Biochemist: A phenylalanine sits beside a tryptophan in one loop of this target, a C2 domain-containing protein from the plant order Poales.

The target sequence is MAQCNLGVEVVGAHDLMPKDRHGSACVCVELQFDGQKFRTSVKEKDLNPVWNEHFYFAISDLSDLPNMHLEACIYNVNKELHTRSFLGKVRIIGTSFVPRSEAVMMHYPLEKRGWFSRVKGELGMKVFLTDDP

The starting design, a 78-residue minibinder, is MIITEEDKKIIREFLKNGQFDEFDDYANALFKRNGGLNKEIVKILIPILKSQIKKTEDPDKKEELEELLEIAEELLNQ

In silico complex, binder last:
């Protein structure tokens, strides 16, 4: 059973830290795996965004999965400043990937990156191995 | 010396340019070199943050800087 791709459905996020003066944030998720990067669309002024967006990563070497991880970072995007600020991250180790038929949507608590991060909420994702996009 | 003048210059540039993620990463590297959270470094960062807040006109950027200052003050009071 060679599963050649990692599938990620970015479902949504909940209870995110506000980052603007109006008590909200404009939010996207950046995914990284095996040297590949994808981003969701930006959800304007929404601390409980819903994306339902699918991404597929090639897996260069299935036998190396135990040394790999998926990283999902959530950012507030400030279009006026052309900057972004960190809202939290999730790291999922390659040994936890399951086949598509066994995968369920999981809520991952968002983690800090450093001492100056303030992080709230969780990211909902479905992560699975597949031989199909 | 726990933090150099070059470190402070780099930090000021990150804060000026709204590169708050890079600021956090840089500050964490300074803490790691000094064995973890170091209140003397935090004491030095506070006036730097206050100065940048005063210089900043963009309200969204100013609010981010004010949040960073609040975090620094909380870390000092641990």
């Amino acid at each position: 059973m060679a599963q050649c791709n990692l599938g990620v459905e970015v479902v949504g996020a909940h209870d995110l830290m506000p980052k603007d003066r109006h008590g909200s944030a404009c939010v996207c998720v950046e995914l990284q795996f095996d040297g590949q990067k994808f981003r969701t669309s930006v959800k304007e002024k929404d601390l409980n965004p819903v994306w339902n967006e699918h991404f597929y990563f090639a897996i260069s070497d299935l036998s190396d999965l135990p040394n790999m991880h998926l990283e999902a970072c959530i950012y507030n995007v400030n279009k006026e400043l052309h900057t972004r600020s960190f809202l939290g991250k999730v790291r999922i180790i390659g040994t936890s990937f399951v086949p598509r038929s066994e995968a369920v949507m999981m809520h991952y608590p968002l983690e800090k990156r450093g001492w100056f991060s303030r992080v709230k909420g969780e990211l909902g994702m479905k992560v699975f191995l597949t031989d199909d996009p | 010396m726990i933090i150099t003048e070059e470190d402070k210059k780099i930090i000021r540039e990150f804060l000026k340019n709204g590169q708050f993620d890079e600021f956090d990463d840089y500050a964490n590297a300074l803490f790691k070199r000094n064995g973890g959270l170091n209140k003397e470094i935090v004491k030095i960062l506070i006036p730097i943050l206050k100065s940048q807040i005063k210089k900043t006109e963009d309200p969204d950027k100013k609010e981010e800087l004010e949040e960073l200052l609040e975090i620094a003050e909380e870390l000092l009071n641990q």

How do they meet?

Structural biologist: Every structure and binding outcome here comes from computation, not from measurement. That phenylalanine is the target's Phe116, surrounded by side chains from the binder's second, third and fourth helices. The second helix also reaches the target's Arg113. Each variant is compared with the working design, the best so far.

Biochemist: What does lysine 61 to phenylalanine do in the binder's fourth helix?

Structural biologist: The lysine has no steady target contact, and the variant is level with the start by the score. The new ring rests on the target's Leu81, but that contact apparently adds little.

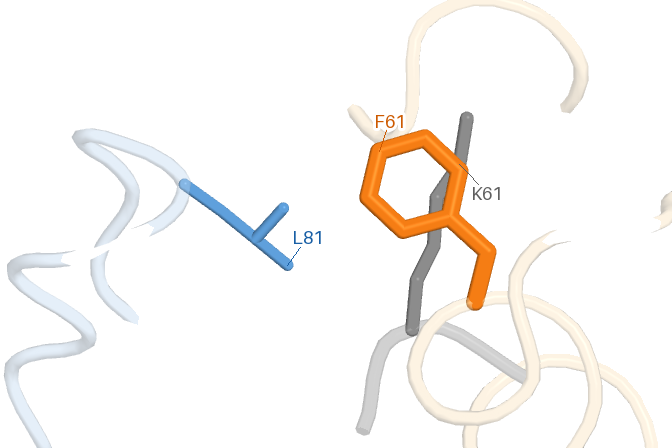
Lysine 61 to phenylalanine near the target's Leu81, with the old side chain gray, the new one orange and target residues blue. These views use one predicted model apiece and draw its polar contacts as dashes; the discussion ignores those that don't recur across predictions.

Biochemist: What about lysine 43 to arginine in the third helix, with asparagine 77 to alanine in the fourth?

Structural biologist: Neither original residue keeps in touch with the target. By the score, little changes. The replacements make no steady contact either, which probably explains it.

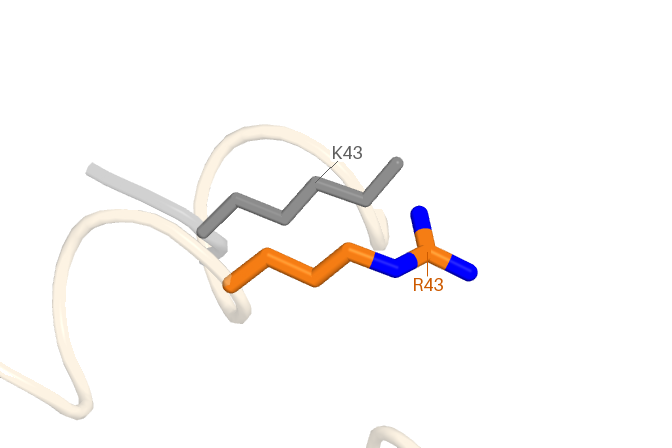
Lysine 43 to arginine, with no target residue close enough to draw.

Biochemist: In the second helix, take aspartate 21 to alanine, phenylalanine 23 to histidine and asparagine 28 to histidine.

Structural biologist: Asp21 forms a salt bridge with the target's Arg113 and a hydrogen bond to its Phe86 backbone. Phe23 lies against the target's Phe116, while Asn28 touches its Gly114 and hydrogen-bonds to its Trp115 backbone. This variant is far inferior by the score, with no reliable placement. Losing both charge pairing and hydrophobic contact could explain that, but the three effects are inseparable.

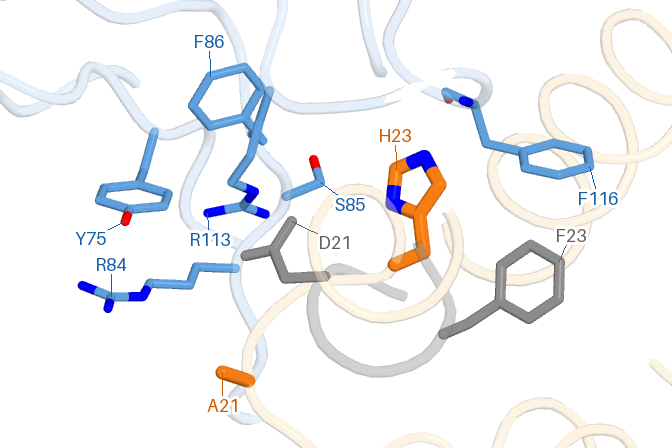
Aspartate 21 to alanine and phenylalanine 23 to histidine, overlaid on the earlier pose near the target's Phe86, Arg113 and Phe116.

Biochemist: And leucine 68 to phenylalanine with leucine 75 to phenylalanine?

Structural biologist: Both fourth-helix leucines contact the target's Phe116, and Leu75 also meets its Trp115. The pair is inferior by the score, and the binding geometry becomes uncertain. Two rigid rings may crowd the space the target's aromatics need.

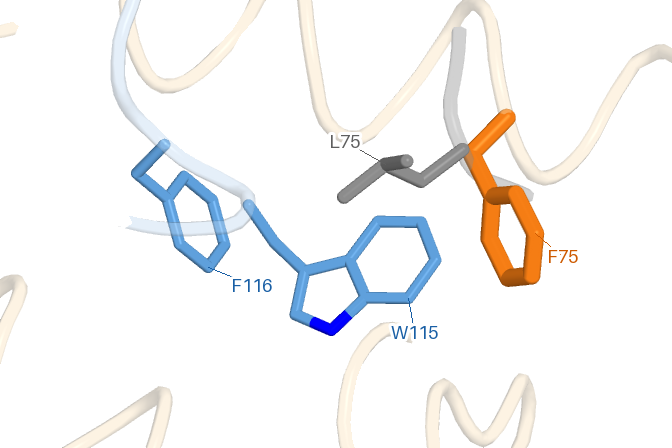
Leucine 75 to phenylalanine, overlaid on the earlier pose beside the target's Trp115 and Phe116.

Biochemist: How does aspartate 21 to arginine fare with glutamate 67 to alanine?

Structural biologist: Asp21 pairs with the target's Arg113, and Glu67, in the fourth helix, leans on its Arg118. By the score this is inferior, and no dependable pose emerges. Removing two acids and adding a positive charge near target arginines is a plausible cause.

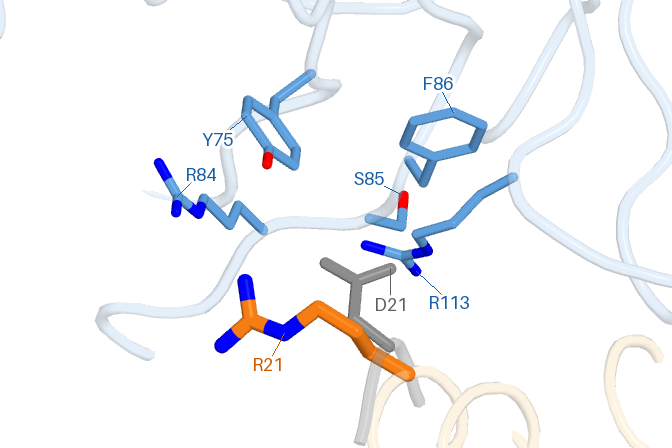
Aspartate 21 to arginine near the target's Arg84, Phe86 and Arg113.

Biochemist: Consider phenylalanine 23 to isoleucine, aspartate 25 to tryptophan and aspartate 60 to asparagine.

Structural biologist: Phe23 touches the target's Phe116, Asp25 bridges to its Arg113, and Asp60, in the fourth helix, just grazes its Asp20 and Arg21. The combination proves far inferior by the score and cannot be placed confidently. Losing the ring at binder position 23 may matter, although either other mutation could contribute.

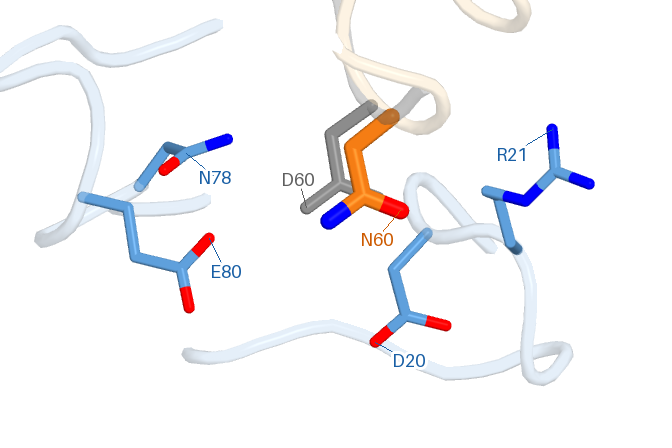
Aspartate 60 to asparagine, overlaid on the earlier pose near the target's Asp20, Arg21, Asn78 and Glu80.

Biochemist: What happens with asparagine 17 to tyrosine, leucine 68 to serine and leucine 75 to phenylalanine?

Structural biologist: Asn17, in the first helix, has no lasting target contact, while the leucines help enclose the target's Phe116. The result is inferior by the score, with an unsettled pose. Serine may leave a polar gap beside that ring, but both variants altering Leu68 also carry Phe75, so the cause stays open.

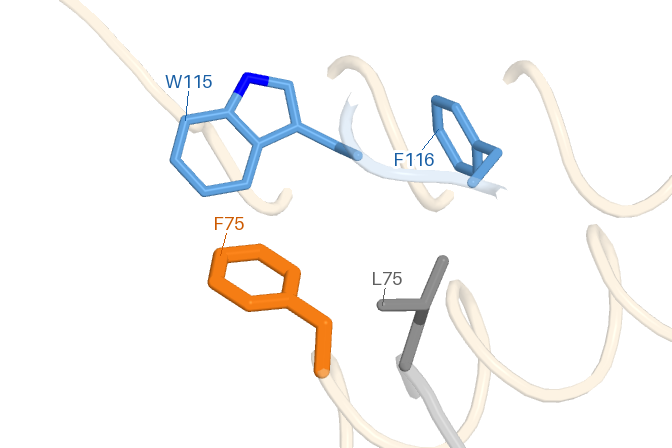
Leucine 75 to phenylalanine beside the target's Trp115 and Phe116.

Biochemist: And asparagine 28 to tyrosine alone?

Structural biologist: Asn28 touches the target's Gly114 and bonds to its Trp115 backbone. The score rates the two designs about equal. Tyrosine lies against both target residues, so added packing may offset the lost hydrogen bond.

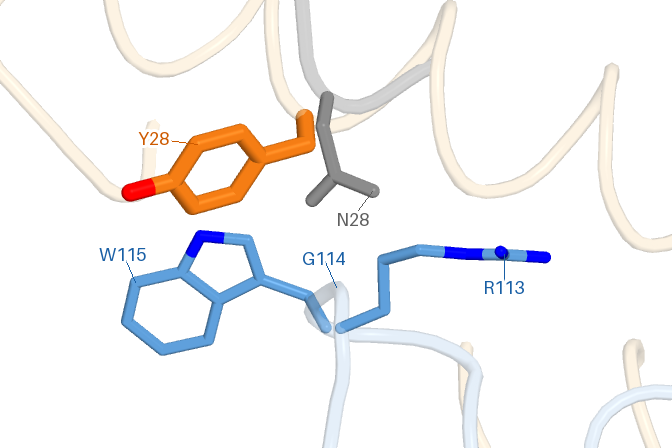
Asparagine 28 to tyrosine beside the target's Arg113, Gly114 and Trp115.

Biochemist: In the fourth helix, what of glutamate 64 to serine with isoleucine 71 to tyrosine?

Structural biologist: Glu64 only brushes the target's Lys19, and Ile71 contacts its Phe116 and Arg118. This variant is comparable by the score. Tyr71 keeps both contacts, Ser64 hydrogen-bonds to the target's Arg118, and the binder's Asp24 gains packing on the target's Ser117. There seems to be room for a ring at binder position 71.

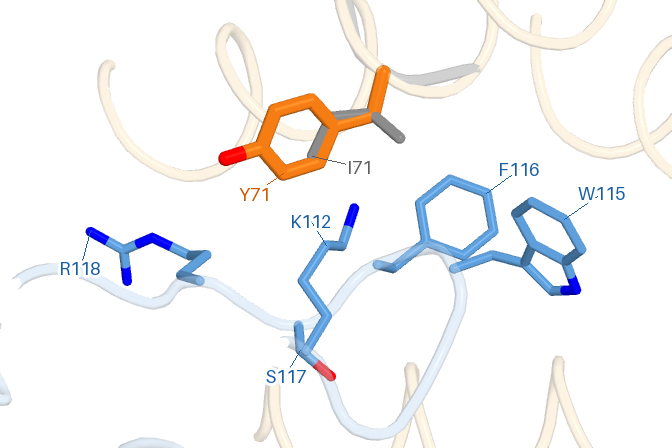
Isoleucine 71 to tyrosine near the target's Phe116 and Arg118, with the old binder overlaid on the new pose.

Biochemist: Along that helix, how about glutamate 70 to serine and alanine 72 to tyrosine?

Structural biologist: Glu70 has no steady partner on the target, whereas Ala72 sits against its Phe116. Together the mutations are inferior by the score, leaving the pose in doubt. I suspect tyrosine overfills the alanine's space, though it is not tested alone.

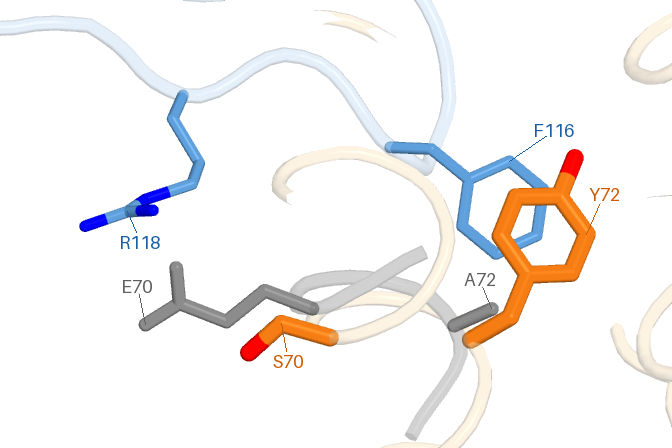
Alanine 72 to tyrosine and glutamate 70 to serine near the target's Phe116 and Arg118.

Biochemist: What does isoleucine 71 to asparagine do by itself?

Structural biologist: Ile71 lies against the target's Phe116 and Arg118. Asparagine is inferior by the score, and no convincing complex forms in the prediction. Since tyrosine appears tolerated, this position probably needs ample nonpolar surface, which a small amide lacks.

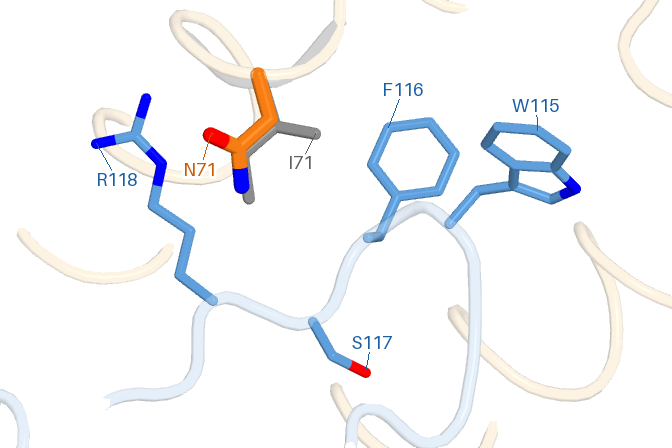
Isoleucine 71 to asparagine, overlaid on the earlier pose near the target's Phe116 and Arg118.

Biochemist: Take asparagine 28 to glutamine, phenylalanine 31 to tryptophan and leucine 45 to methionine.

Structural biologist: Asn28 bonds to the target's Trp115 backbone, Phe31 in the second helix touches its Trp115 and Phe116, and Leu45 in the third reaches that same Phe116. The score marks the trio as inferior, and its placement is unreliable. Each side chain gets longer or bulkier, which may spoil a close fit.

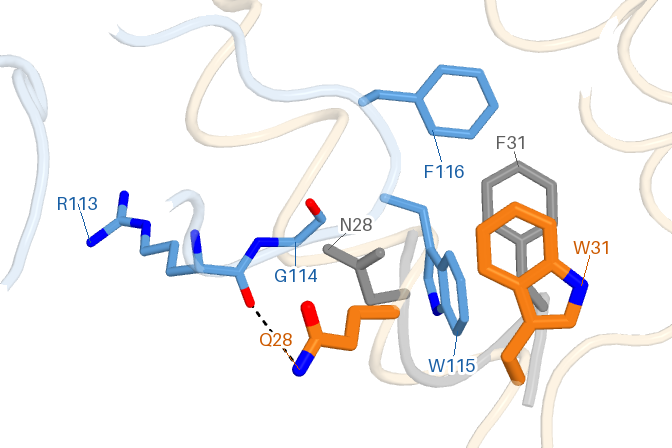
Asparagine 28 to glutamine and phenylalanine 31 to tryptophan near the target's Gly114, Trp115 and Phe116.

Biochemist: What about glutamate 63 to leucine with glutamate 64 to methionine?

Structural biologist: In the fourth helix, Glu63 makes no steady contact and Glu64 hardly reaches the target's Lys19. This variant is far superior by the score and replaces the start as the working design. Leu63 packs against the target's Asp20 and Met64 against its Lys19. The binder's Gly18 and Asp21 gain backbone hydrogen bonds to the target's Thr83 and Arg84, respectively, while the binder's Asp24 loses contact with the target's Gly114 and Phe116. Shedding two charges may let the helix settle against this second loop, though neither mutation is isolated.

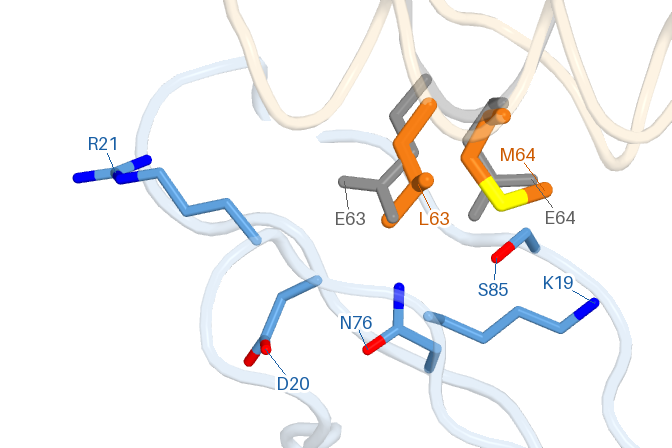
Glutamate 63 to leucine and glutamate 64 to methionine near the target's Lys19, Asp20 and Arg21.

Biochemist: From there, what does aspartate 25 to leucine do?

Structural biologist: Asp25, in the second helix, forms a salt bridge with the target's Arg113. Leucine is superior by the score and is carried forward. It lies against that same arginine, whose side chain has a nonpolar stretch. With the binder's Asp21 already supplying a countercharge, packing may be worth more than another acid.

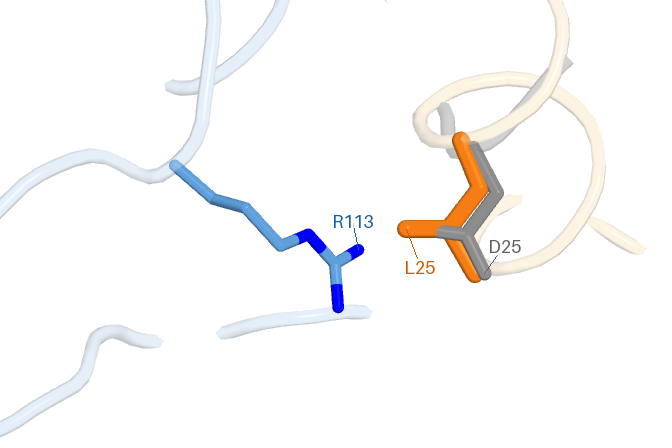
Aspartate 25 to leucine beside the target's Arg113.

Biochemist: And aspartate 21 to leucine, leucine 45 to isoleucine and isoleucine 71 to glutamine?

Structural biologist: Asp21 now bridges to the target's Arg84 and Arg113 and touches its Tyr75. Leu45 and Ile71 both contact the target's Phe116. By the score, the variant is far inferior. Leu21 packs on the target's Tyr75, Arg84 and Phe86 but cannot form salt bridges, and Ile45 loses contact. Gln71 still touches the target's Phe116 and bonds to its Ser117 backbone. Lost charge pairing and a looser, more polar pocket probably outweigh the new contacts.

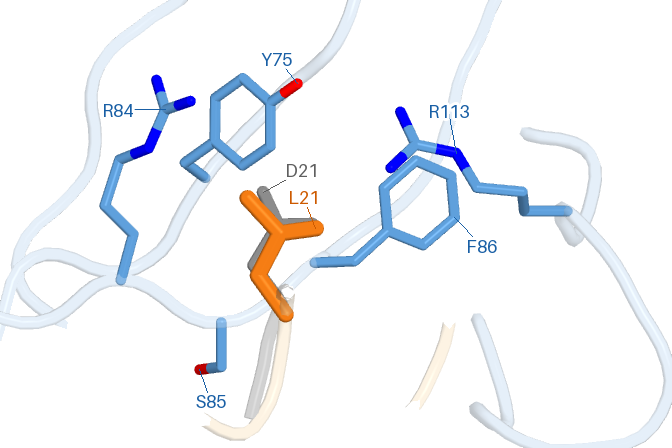
Aspartate 21 to leucine near the target's Tyr75, Arg84, Phe86 and Arg113.

Biochemist: How do leucine 25 to aspartate, alanine 27 to valine and leucine 63 to aspartate fare?

Structural biologist: These three residues rest on the target's Arg113, Phe116 and Asp20, respectively. The set comes out far inferior by the score. Asp25 regains its salt bridge, Val27 still touches the target's Phe116, and Asp63 meets the target's Arg21. Reversing the favorable mutation at binder position 25 likely contributes, and an acid near the target's Asp20 may add repulsion.

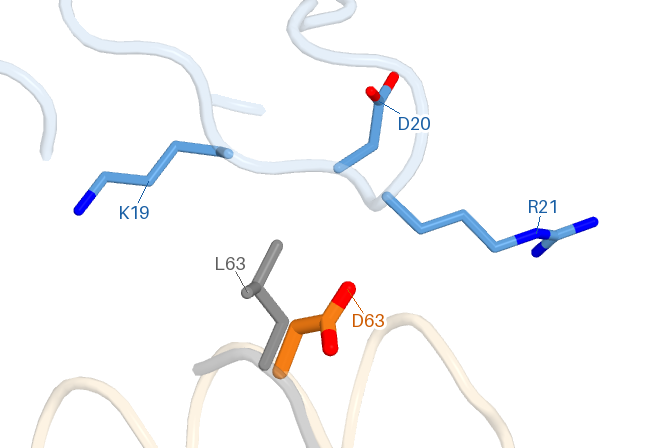
Leucine 63 to aspartate near the target's Lys19, Asp20 and Arg21.

Biochemist: What about alanine 27 to phenylalanine with aspartate 60 to serine?

Structural biologist: Ala27, in the second helix, touches the target's Phe116. Asp60 now packs on the target's Asp20 and Arg21, bonding to the latter's backbone. This pair is inferior by the score. Ser60 keeps only the hydrogen bond. Phe27 still meets the target's Phe116, but the binder's Ala72 loses that contact and its Asn28 loses the bond to the target's Trp115. The larger ring may be displacing the loop.

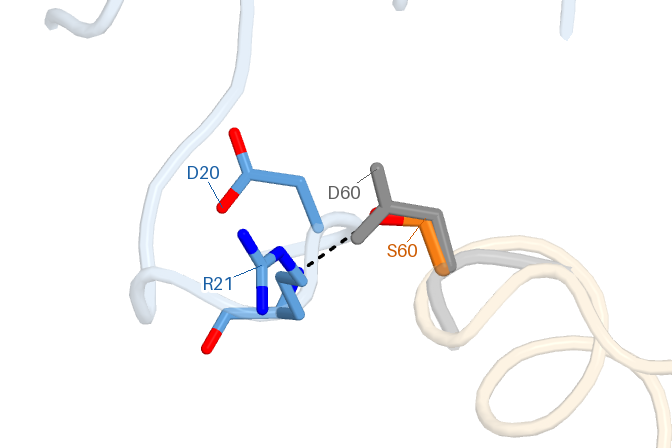
Aspartate 60 to serine beside the target's Asp20 and Arg21.

Biochemist: Consider threonine 56 to serine, aspartate 58 to asparagine and methionine 64 to histidine.

Structural biologist: Thr56 and Asp58, in the loop before the fourth helix, lack steady target contacts, and Met64 rests on the target's Lys19. The score finds this variant superior, so it becomes the working design. Ser56 stays clear of the target, and His64 keeps the lysine contact. Asn58 hydrogen-bonds to the target's Glu80 and touches its Leu81. The binder's Asp60 gains a bond to the target's Asn78, though it also nears the like charge of Glu80, and the binder's Leu63 leaves the target's Asp20. A neutral amide plausibly suits that glutamate better than an acid, but the three mutations share the credit.

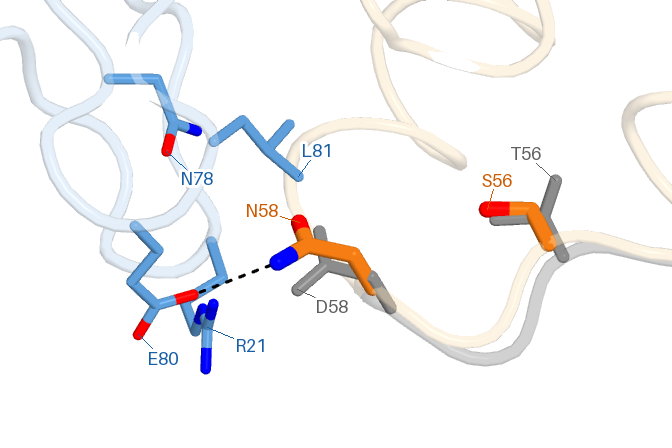
Aspartate 58 to asparagine and threonine 56 to serine near the target's Asn78, Glu80 and Leu81.

Biochemist: And phenylalanine 23 to arginine with glutamate 70 to histidine?

Structural biologist: Phe23 lies against the target's Phe116, and Glu70 now forms a salt bridge with its Arg118. The variant is far inferior by the score, with no trustworthy pose. It likely suffers from losing that bridge, from putting a positive charge in a hydrophobic pocket flanked by target arginines, or both.

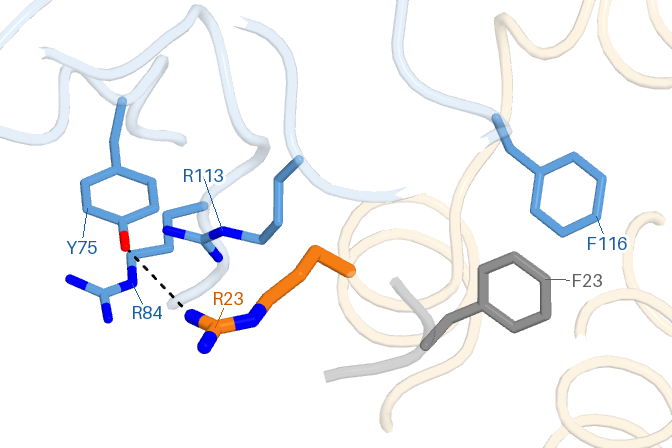
Phenylalanine 23 to arginine near the target's Arg84, Arg113 and Phe116.

Biochemist: Which design is best overall?

Structural biologist: The one carrying Leu25, Ser56, Asn58, Leu63 and His64. It is far superior to the start by the score, and its interface is predicted with confidence.

Its sequence is MIITEEDKKIIREFLKNGQFDEFDLYANALFKRNGGLNKEIVKILIPILKSQIKKSENPDKKLHLEELLEIAEELLNQ

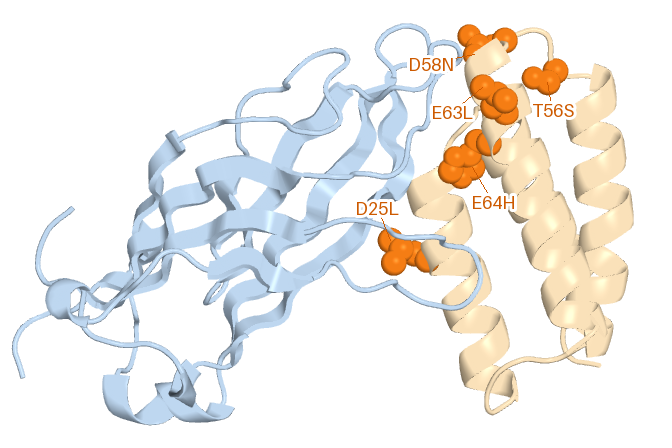
The final complex, with the target pale blue, the binder pale orange and side chains that differ from the start as orange spheres.

Biochemist: So what does this target want from a binder?

Structural biologist: The predictions favor a snug hydrophobic pocket for the target's Phe116, built from the binder's Phe23, Ala27, Phe31, Leu45, Leu68, Ile71, Ala72 and Leu75, with its Phe31, Leu37 and Leu75 covering the target's Trp115. Around the pocket, they favor acids facing basic residues: the binder's Asp21 pairs with the target's Arg84 and Arg113, Asp24 with Arg113, Asp60 with Arg21, Glu67 with Lys19, and Glu70 and Glu74 with Arg118.

Acids are not favored everywhere. The predictions prefer leucine at binder position 25 and uncharged side chains at 58, 63 and 64, near the target's Glu80 and its loop from Lys19 to Arg21. They discourage removing the binder's Asp21 or Phe23, putting an amide at position 71, or enlarging its Ala27 or Ala72, although most of those warnings rest on combined mutations.